# Side-chain swaps in a nanobody against a histidine kinase

The target is a histidine kinase from Bacillota, possibly just one domain of it: MEEIKFEVPGKPEYIRMVRLSIGSIASVMGFDLDKTDDIKIAVEEACKTISCHGYEGYSDKYEVKCTISDENLTIDVTDFCNLDIFGVSNCENCHKENAIGFYLMKSLMDDVSLDKTEAGQKKIKMVKNK

The starting nanobody, numbered sequentially along its chain: QVQLVESGGGLVQPGGRLRLSCAASGFIRGFRLAQWYRQSPGTERELVAAIRSSGTRVDYGDSVKGRFTISRDNAKTTVYLEMNSLKPEDTATYYCSAYIDDDLYWGRGTQVTVSS

In silico complex, binder last:
């Protein structure tokens, strides 16, 4: 089982870098074109959905961890929302907005869940079977 | 500027048939994943059907499997939902979504009402 982890600034232009990197990983793993497209769309949506206000959610960075096995690709997207610095209040409405994004992710991936880290950062975990 | 426009909704009796269309307009370089969702008031939006750019992989929600058919016309950048054997439970606003030029777009929805 192999692991690839990277971080990008929490800005819209860097989400496209995440999508391309994940697409390359999926291609190397031998996913077909349709499944690779599913994975790329789901990861981009995960980044958009996990932010407090979409691309304007004042995220500091996204951390993306890919766990590679013979059977599946697991992707964890963690958002580092720095509310104290930007003065953004709590995100009750963010949970409602995330529901629409979760439906898309669930339609593309074999498993999708929302968790929090011990430090309280939101994390989306997605699994795509080969 | 890309837009998705749904059409074909309306009022129909139980057991009836409707065909929904979702047309993408604007400058389009890639018309890939397309999906139909539906939502009734007070409920969450749910997947109805999905079709990939190849047209060979399709997915359906369990409640519509065998009754609904998704198809696509890439030359017209249009996706269709053929709805047969309609039930009152199918009453909802139907939304089209599509992944176009590396972005996800949503339509405004079309109302389908099934009642006697």
């Amino acid at each position: 089982m192999e692991e690839i982890k990277f971080e990008v600034p929490g800005k819209p232009e860097y989400i496209r870098m995440v999508r391309l990197s994940i697409g390359s990983i999926a291609s190397v793993m031998g996913f077909d074109l349709d499944k690779t497209d599913d994975i790329k769309i789901a990861v981009e949506e995960a980044c958009k959905t996990i932010s407090c206000h979409g691309y304007e959610g004042y995220s500091d960075k996204y951390e993306v961890k890919c766990t590679i096995s013979d059977e599946n690709l697991t992707i964890d997207v963690t958002d580092f929302c720095n509310l104290d610095i930007f003065g953004v209040s709590n995100c009750e409405n963010c949970h409602k907005e995330n529901a629409i994004g979760f439906y898309l992710m669930k339609s593309l991936m074999d498993d999708v869940s929302l968790d929090k880290t011990e430090a309280g950062q939101k994390k989306i975990k997605m699994v795509k079977n080969k | 500027q890309v837009q998705l426009v749904e059409s074909g909704g309306g009022l129909v009796q139980p057991g009836g048939r409707l065909r929904l269309s979702c047309a993408a307009s604007g400058f389009i370089r890639g018309f890939r994943l397309a999906q139909w969702y539906r939502q009734s008031p007070g409920t969450e939006r749910e997947l109805v059907a999905a079709i990939r750019s190849s047209g060979t992989r399709v997915d359906y929600g369990d409640s519509v499997k065998g009754r609904f058919t998704i198809s696509r016309d890439n030359a017209k950048t249009t996706v269709y939902l053929e709805m047969n054997s309609l039930k009152p439970e199918d009453t909802a606003t139907y939304y089209c979504s599509a992944y176009i030029d590396d972005d996800l777009y949503w339509g405004r929805g079309t109302q389908v009402t099934v009642s006697s």

All structures and binding effects here are computed rather than measured, and may be mistaken.

## Round 1: L33N

Q: What happens when L33, in the binder's CDR1, becomes asparagine?

A: L33N comes out behind in the prediction. The leucine rests against the target's I41 and L108, while the variant finds no reliable pose. A polar amide probably suits those hydrophobic neighbours poorly. The starting design remains the template, the best so far and the base for the next swap.

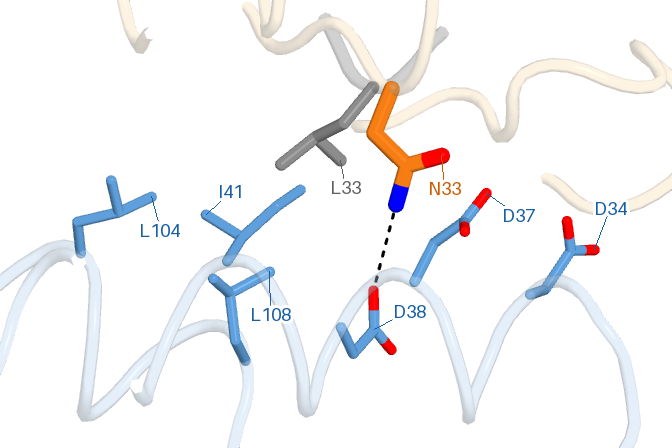
L33N near the target's I41, L104 and L108, with the old side chain gray, the new one orange and target residues blue. Dashes in these pictures mark polar contacts in a single prediction; the text goes by what most predictions agree on, which may be fewer bonds.

## Round 2: D103A

Q: How does the binder respond to D103A in CDR3?

A: The prediction is about level, so the template stays. Alanine removes a negative charge near the target's E44 but forms no lasting contact, and the binder's D102 stops packing against the target's R19. Any relief from repulsion may be small or offset.

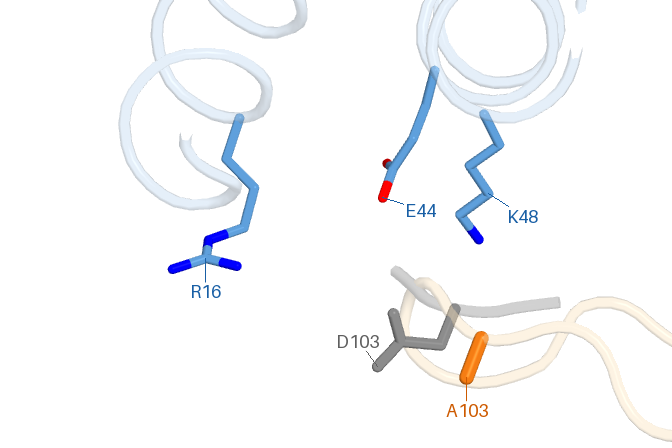
D103A with the target's R16, E44 and K48.

## Round 3: R52K

Q: What does exchanging one positive residue for another, R52K in CDR2, do?

A: R52K is expected to be a stronger binder and becomes the template. Arginine touches the target's D34 and forms a salt bridge with D38; lysine bridges to both, though it sits near the target's positive K128.

The pose also shifts. The binder's R32 leaves the target's D37 and K40, bridges to D34 and D38, and hydrogen-bonds to D34's backbone, while the binder's L33 loses I41. The gain may come from this wider rearrangement of charges.

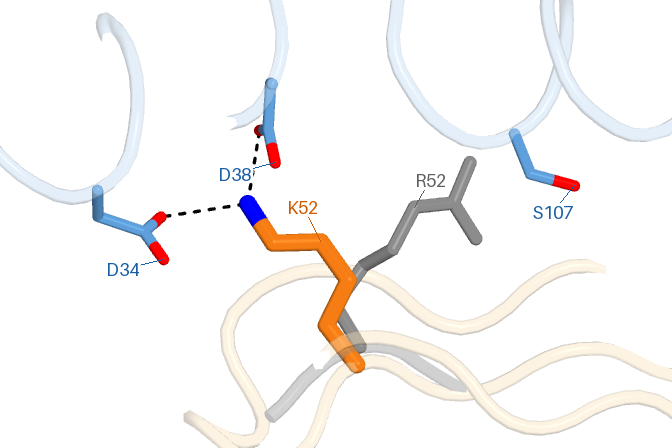
R52K with the target's D34, D38 and S107, the old binder laid onto the new pose.

## Round 4: Y99N

Q: Where does Y99N, in CDR3, leave the design?

A: It falls behind in the prediction and is dropped. Asparagine still reaches the target's I41, but probably covers it less well than an aromatic ring. The binder's R32 gains packing against the target's D34, but its Q35 loses a hydrogen bond to S107 and its D102 a salt bridge to R19.

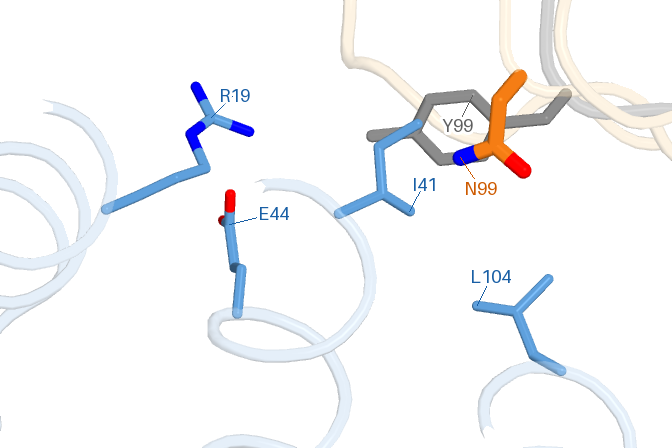
Y99N with the target's R19, I41, E44 and L104.

## Round 5: S53G

Q: What follows from removing a CDR2 side chain with S53G?

A: The variant comes out ahead in the prediction and takes over as the template. Neither residue keeps a contact with the target. However, the binder's S54 and T56 gain hydrogen bonds to the target's D34, and R32 recovers its salt bridge with D37. Glycine's backbone freedom may let the loop settle against this acidic helix.

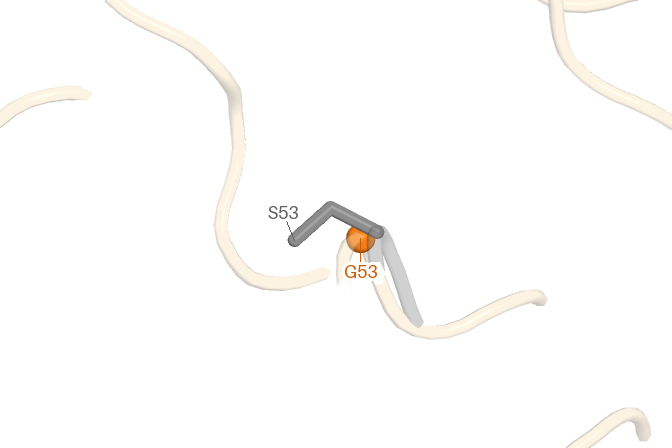
S53G, with no target residue close enough to be drawn.

## Round 6: D59A

Q: How does D59A, further along CDR2, fare?

A: It is expected to be a far weaker binder, and the template stands. The aspartate only grazes the target's S107, yet the alanine variant has no dependable pose. So faint a contact does not explain the loss.

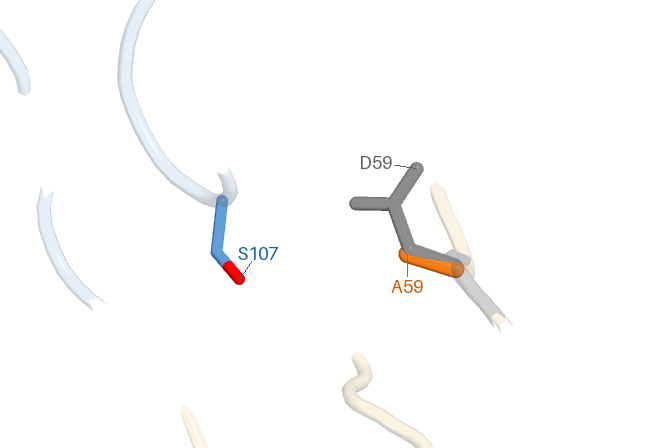
D59A beside the target's S107, the variant laid onto the earlier design's pose.

## Round 7: L33Q

Q: And glutamine at the binder's position 33, L33Q?

A: The prediction puts it far behind, so leucine stays. In this template L33 nestles against the target's L104, S107 and L108; with glutamine, the pose becomes uncertain. The longer amide fails as asparagine does, suggesting that polarity is the trouble.

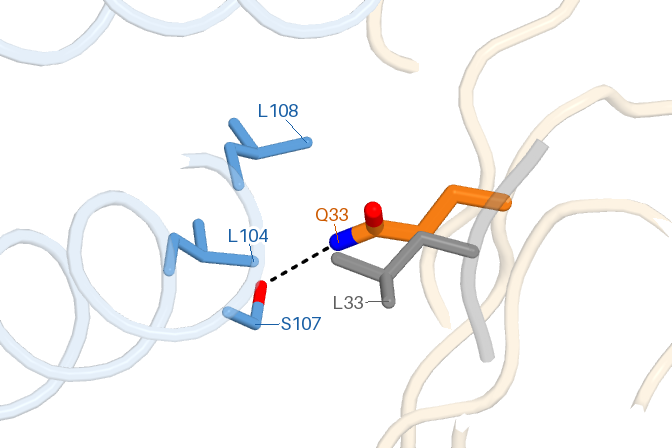
L33Q with the target's L104, S107 and L108.

## Round 8: Y99H

Q: What does a different ring, Y99H, bring to CDR3?

A: A weaker binder is expected, and the swap is set aside. Histidine lies against the target's I41 just as tyrosine does, so the contacts leave the loss unexplained. Its smaller, more polar ring may offer less hydrophobic surface.

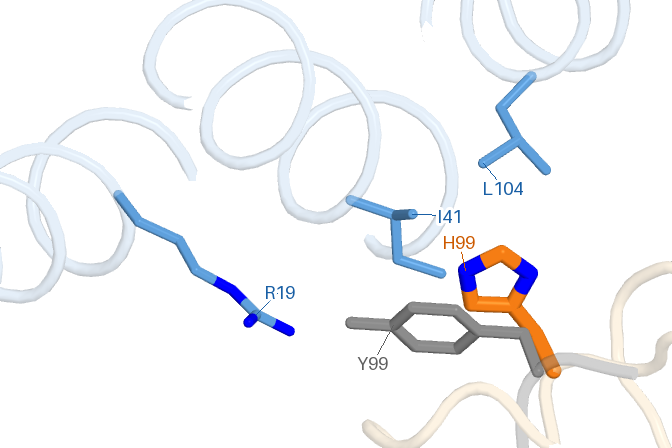
Y99H with the target's R19, I41 and L104.

## Round 9: R32K

Q: What is the effect of R32K in CDR1?

A: R32K comes out ahead in the prediction and joins R52K and S53G in the template. Lysine keeps the salt bridges to the target's D34 and D38, the hydrogen bond to D34's backbone, and the packing against D37 and I41. It gives up the D37 salt bridge but adds packing against D38, while the binder's Y99 reaches the target's L104. A closer fit from the slimmer side chain seems to outweigh the lost charge pair.

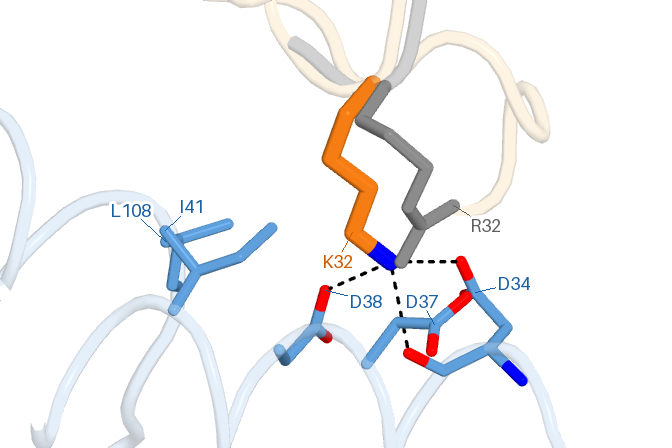
R32K with the target's D34, D37, D38 and I41.

## Round 10: D59L

Q: How does leucine do at the binder's position 59, in D59L?

A: Predicted binding is essentially unchanged, and the template keeps its aspartate. Leucine exchanges the faint S107 contact for packing against the target's K106, and the binder's R57 gains a hydrogen bond to S107's backbone. Since leucine is tolerated and alanine is not, size may matter more here than charge.

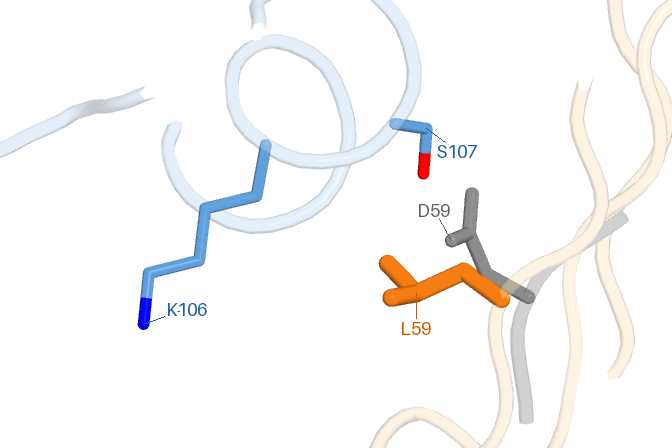
D59L with the target's K106 and S107.

## Round 11: Y99P

Q: What if CDR3 takes a proline, Y99P?

A: This variant is expected to be a much weaker binder and is discarded. Tyrosine spans the target's I41 and L104, whereas proline yields no trustworthy pose. Like the other replacements here it lacks the large ring, and it may also distort the loop's backbone.

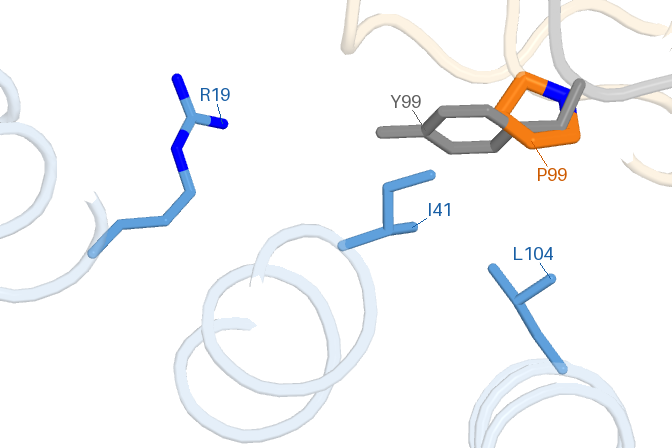
Y99P with the target's R19, I41 and L104.

## Round 12: T56D

Q: What comes of adding a negative charge to CDR2 with T56D?

A: It comes out about even in the prediction, leaving the template as it is. Threonine now only brushes the target's D34, and aspartate puts a like charge nearby. The position may be exposed enough for water to soften the repulsion.

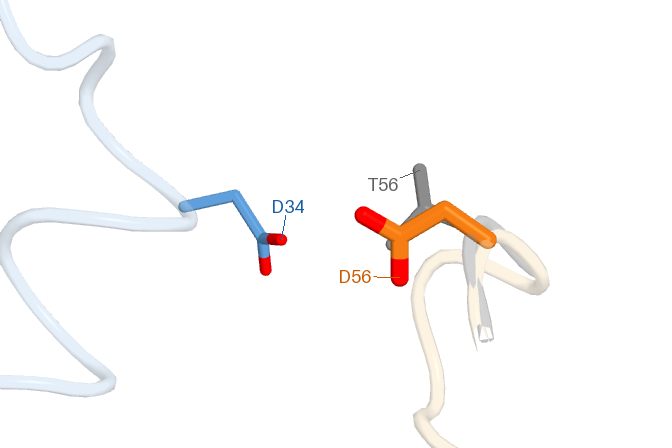
T56D beside the target's D34.

## Round 13: L33T

Q: How does a small, branched residue do in CDR1, with L33T?

A: L33T lands far behind in the prediction and is not kept. Leucine's fit against the target's L104, S107 and L108 gives way to an unsettled pose. Every replacement tried here is more polar than leucine, which points to a need for hydrophobic bulk.

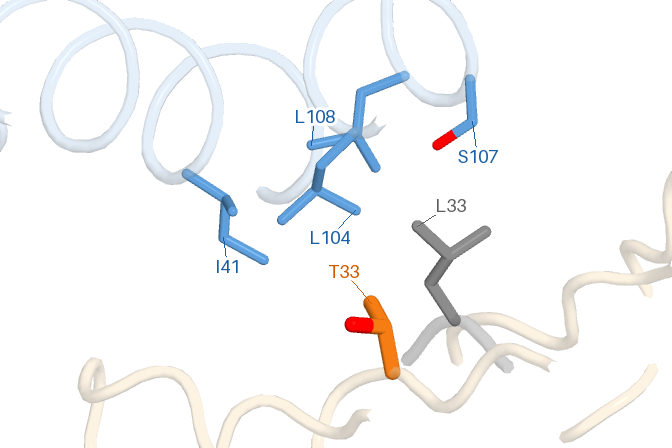
L33T with the target's I41, L104, S107 and L108.

## Round 14: S54R

Q: What happens when S54R adds a positive charge to CDR2?

A: The expected result is a far weaker binder, so serine stays. Arginine replaces serine's hydrogen bond to the target's D34 with packing and a salt bridge. But the binder's K32 loses both its bonds to D34 and its packing against D38. The arginine seems to compete with K32, a cost that new packing by the binder's Q35 and D102 does not repay.

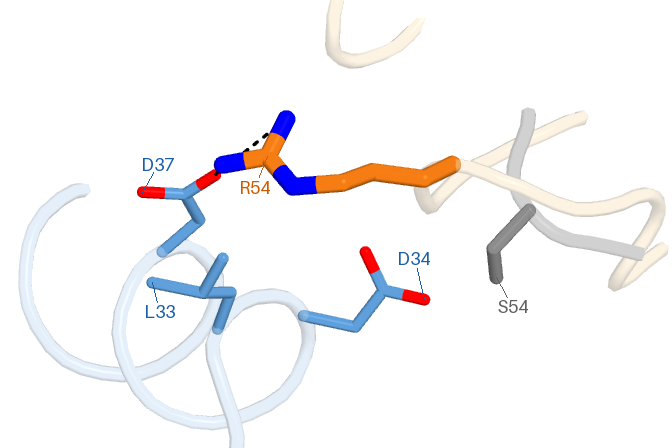
S54R with the target's L33, D34 and D37.

## Round 15: R57T

Q: What does shortening a CDR2 side chain with R57T do?

A: It comes out behind in the prediction, and the template holds. Arginine lies along the target's S107 and hydrogen-bonds to the backbone of K106 and M109, where a helix ends. Threonine, probably too short, makes no lasting contact. The binder's V58 picks up S107, but S54 loses its bond to the target's D34.

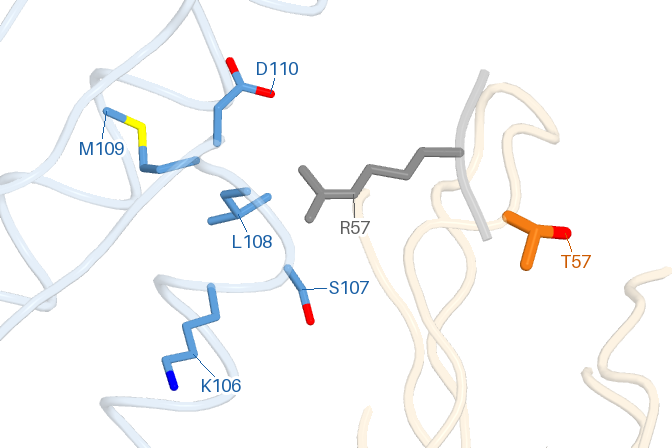
R57T with the target's K106, S107 and M109.

## Round 16: K52R

Q: What does K52R, restoring the original CDR2 residue, do in this template?

A: The prediction places it far behind, so lysine stays. Lysine bridges to the target's D34 and D38, arginine only to D38. The binder's K32 also loses its bonds to D34 and its packing against D38, although it gains a salt bridge to D37 and the binder's D102 adds contacts with R19. As in round 14, the loss coincides with K32 letting go of D34.

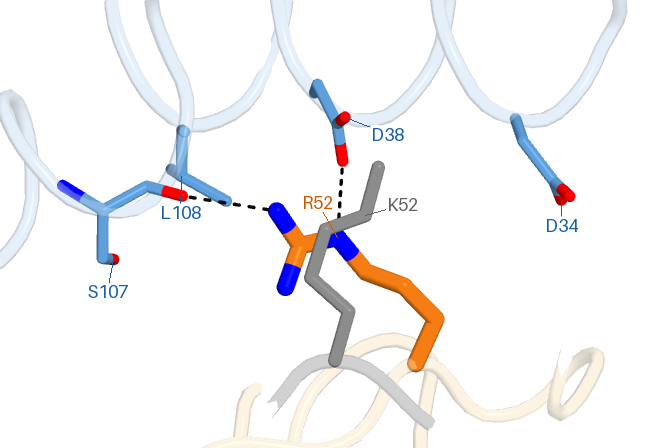
K52R with the target's D34, D38, S107 and L108.

## The final design: R32K, R52K and S53G

The best design overall carries these swaps and comes out far ahead of the start in the prediction, with moderate confidence in its interface.

Its sequence: QVQLVESGGGLVQPGGRLRLSCAASGFIRGFKLAQWYRQSPGTERELVAAIKGSGTRVDYGDSVKGRFTISRDNAKTTVYLEMNSLKPEDTATYYCSAYIDDDLYWGRGTQVTVSS

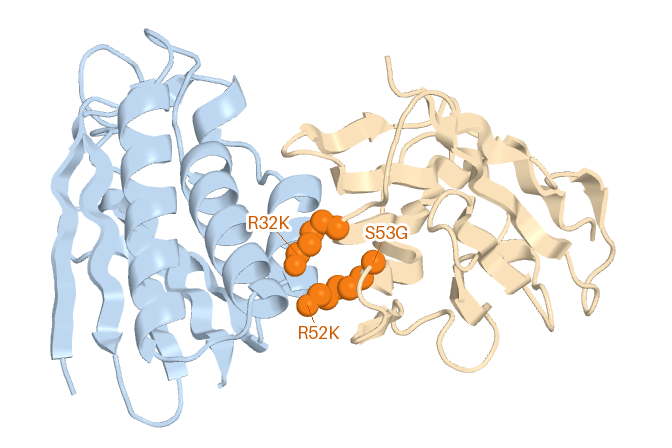
The final complex, target pale blue and binder pale orange, with the side chains changed from the start as orange spheres.

## What this target wants from a binder

Against the target's acidic D34, D37 and D38, the predictions favor lysine over arginine at binder positions 32 and 52, with glycine at 53 and a small hydrogen-bonding serine at 54. Against its hydrophobic I41, L104 and L108, they favor leucine at 33 and tyrosine at 99. They also prefer a long arginine at 57, reaching the target's backbone at K106 and M109.

The binder's framework residues Y37, L47 and W106 cover the target's I100 and Y103, while Q35 bonds to S107 and D102 pairs with R19, though none of these is tested by a swap. Binder positions 56 and 103 tolerate the changes tried.

The predictions argue against polar residues at 33, smaller residues at 99, shortening 57, alanine at 59, and an arginine at 52 or 54 that disturbs K32's hold on the target's D34.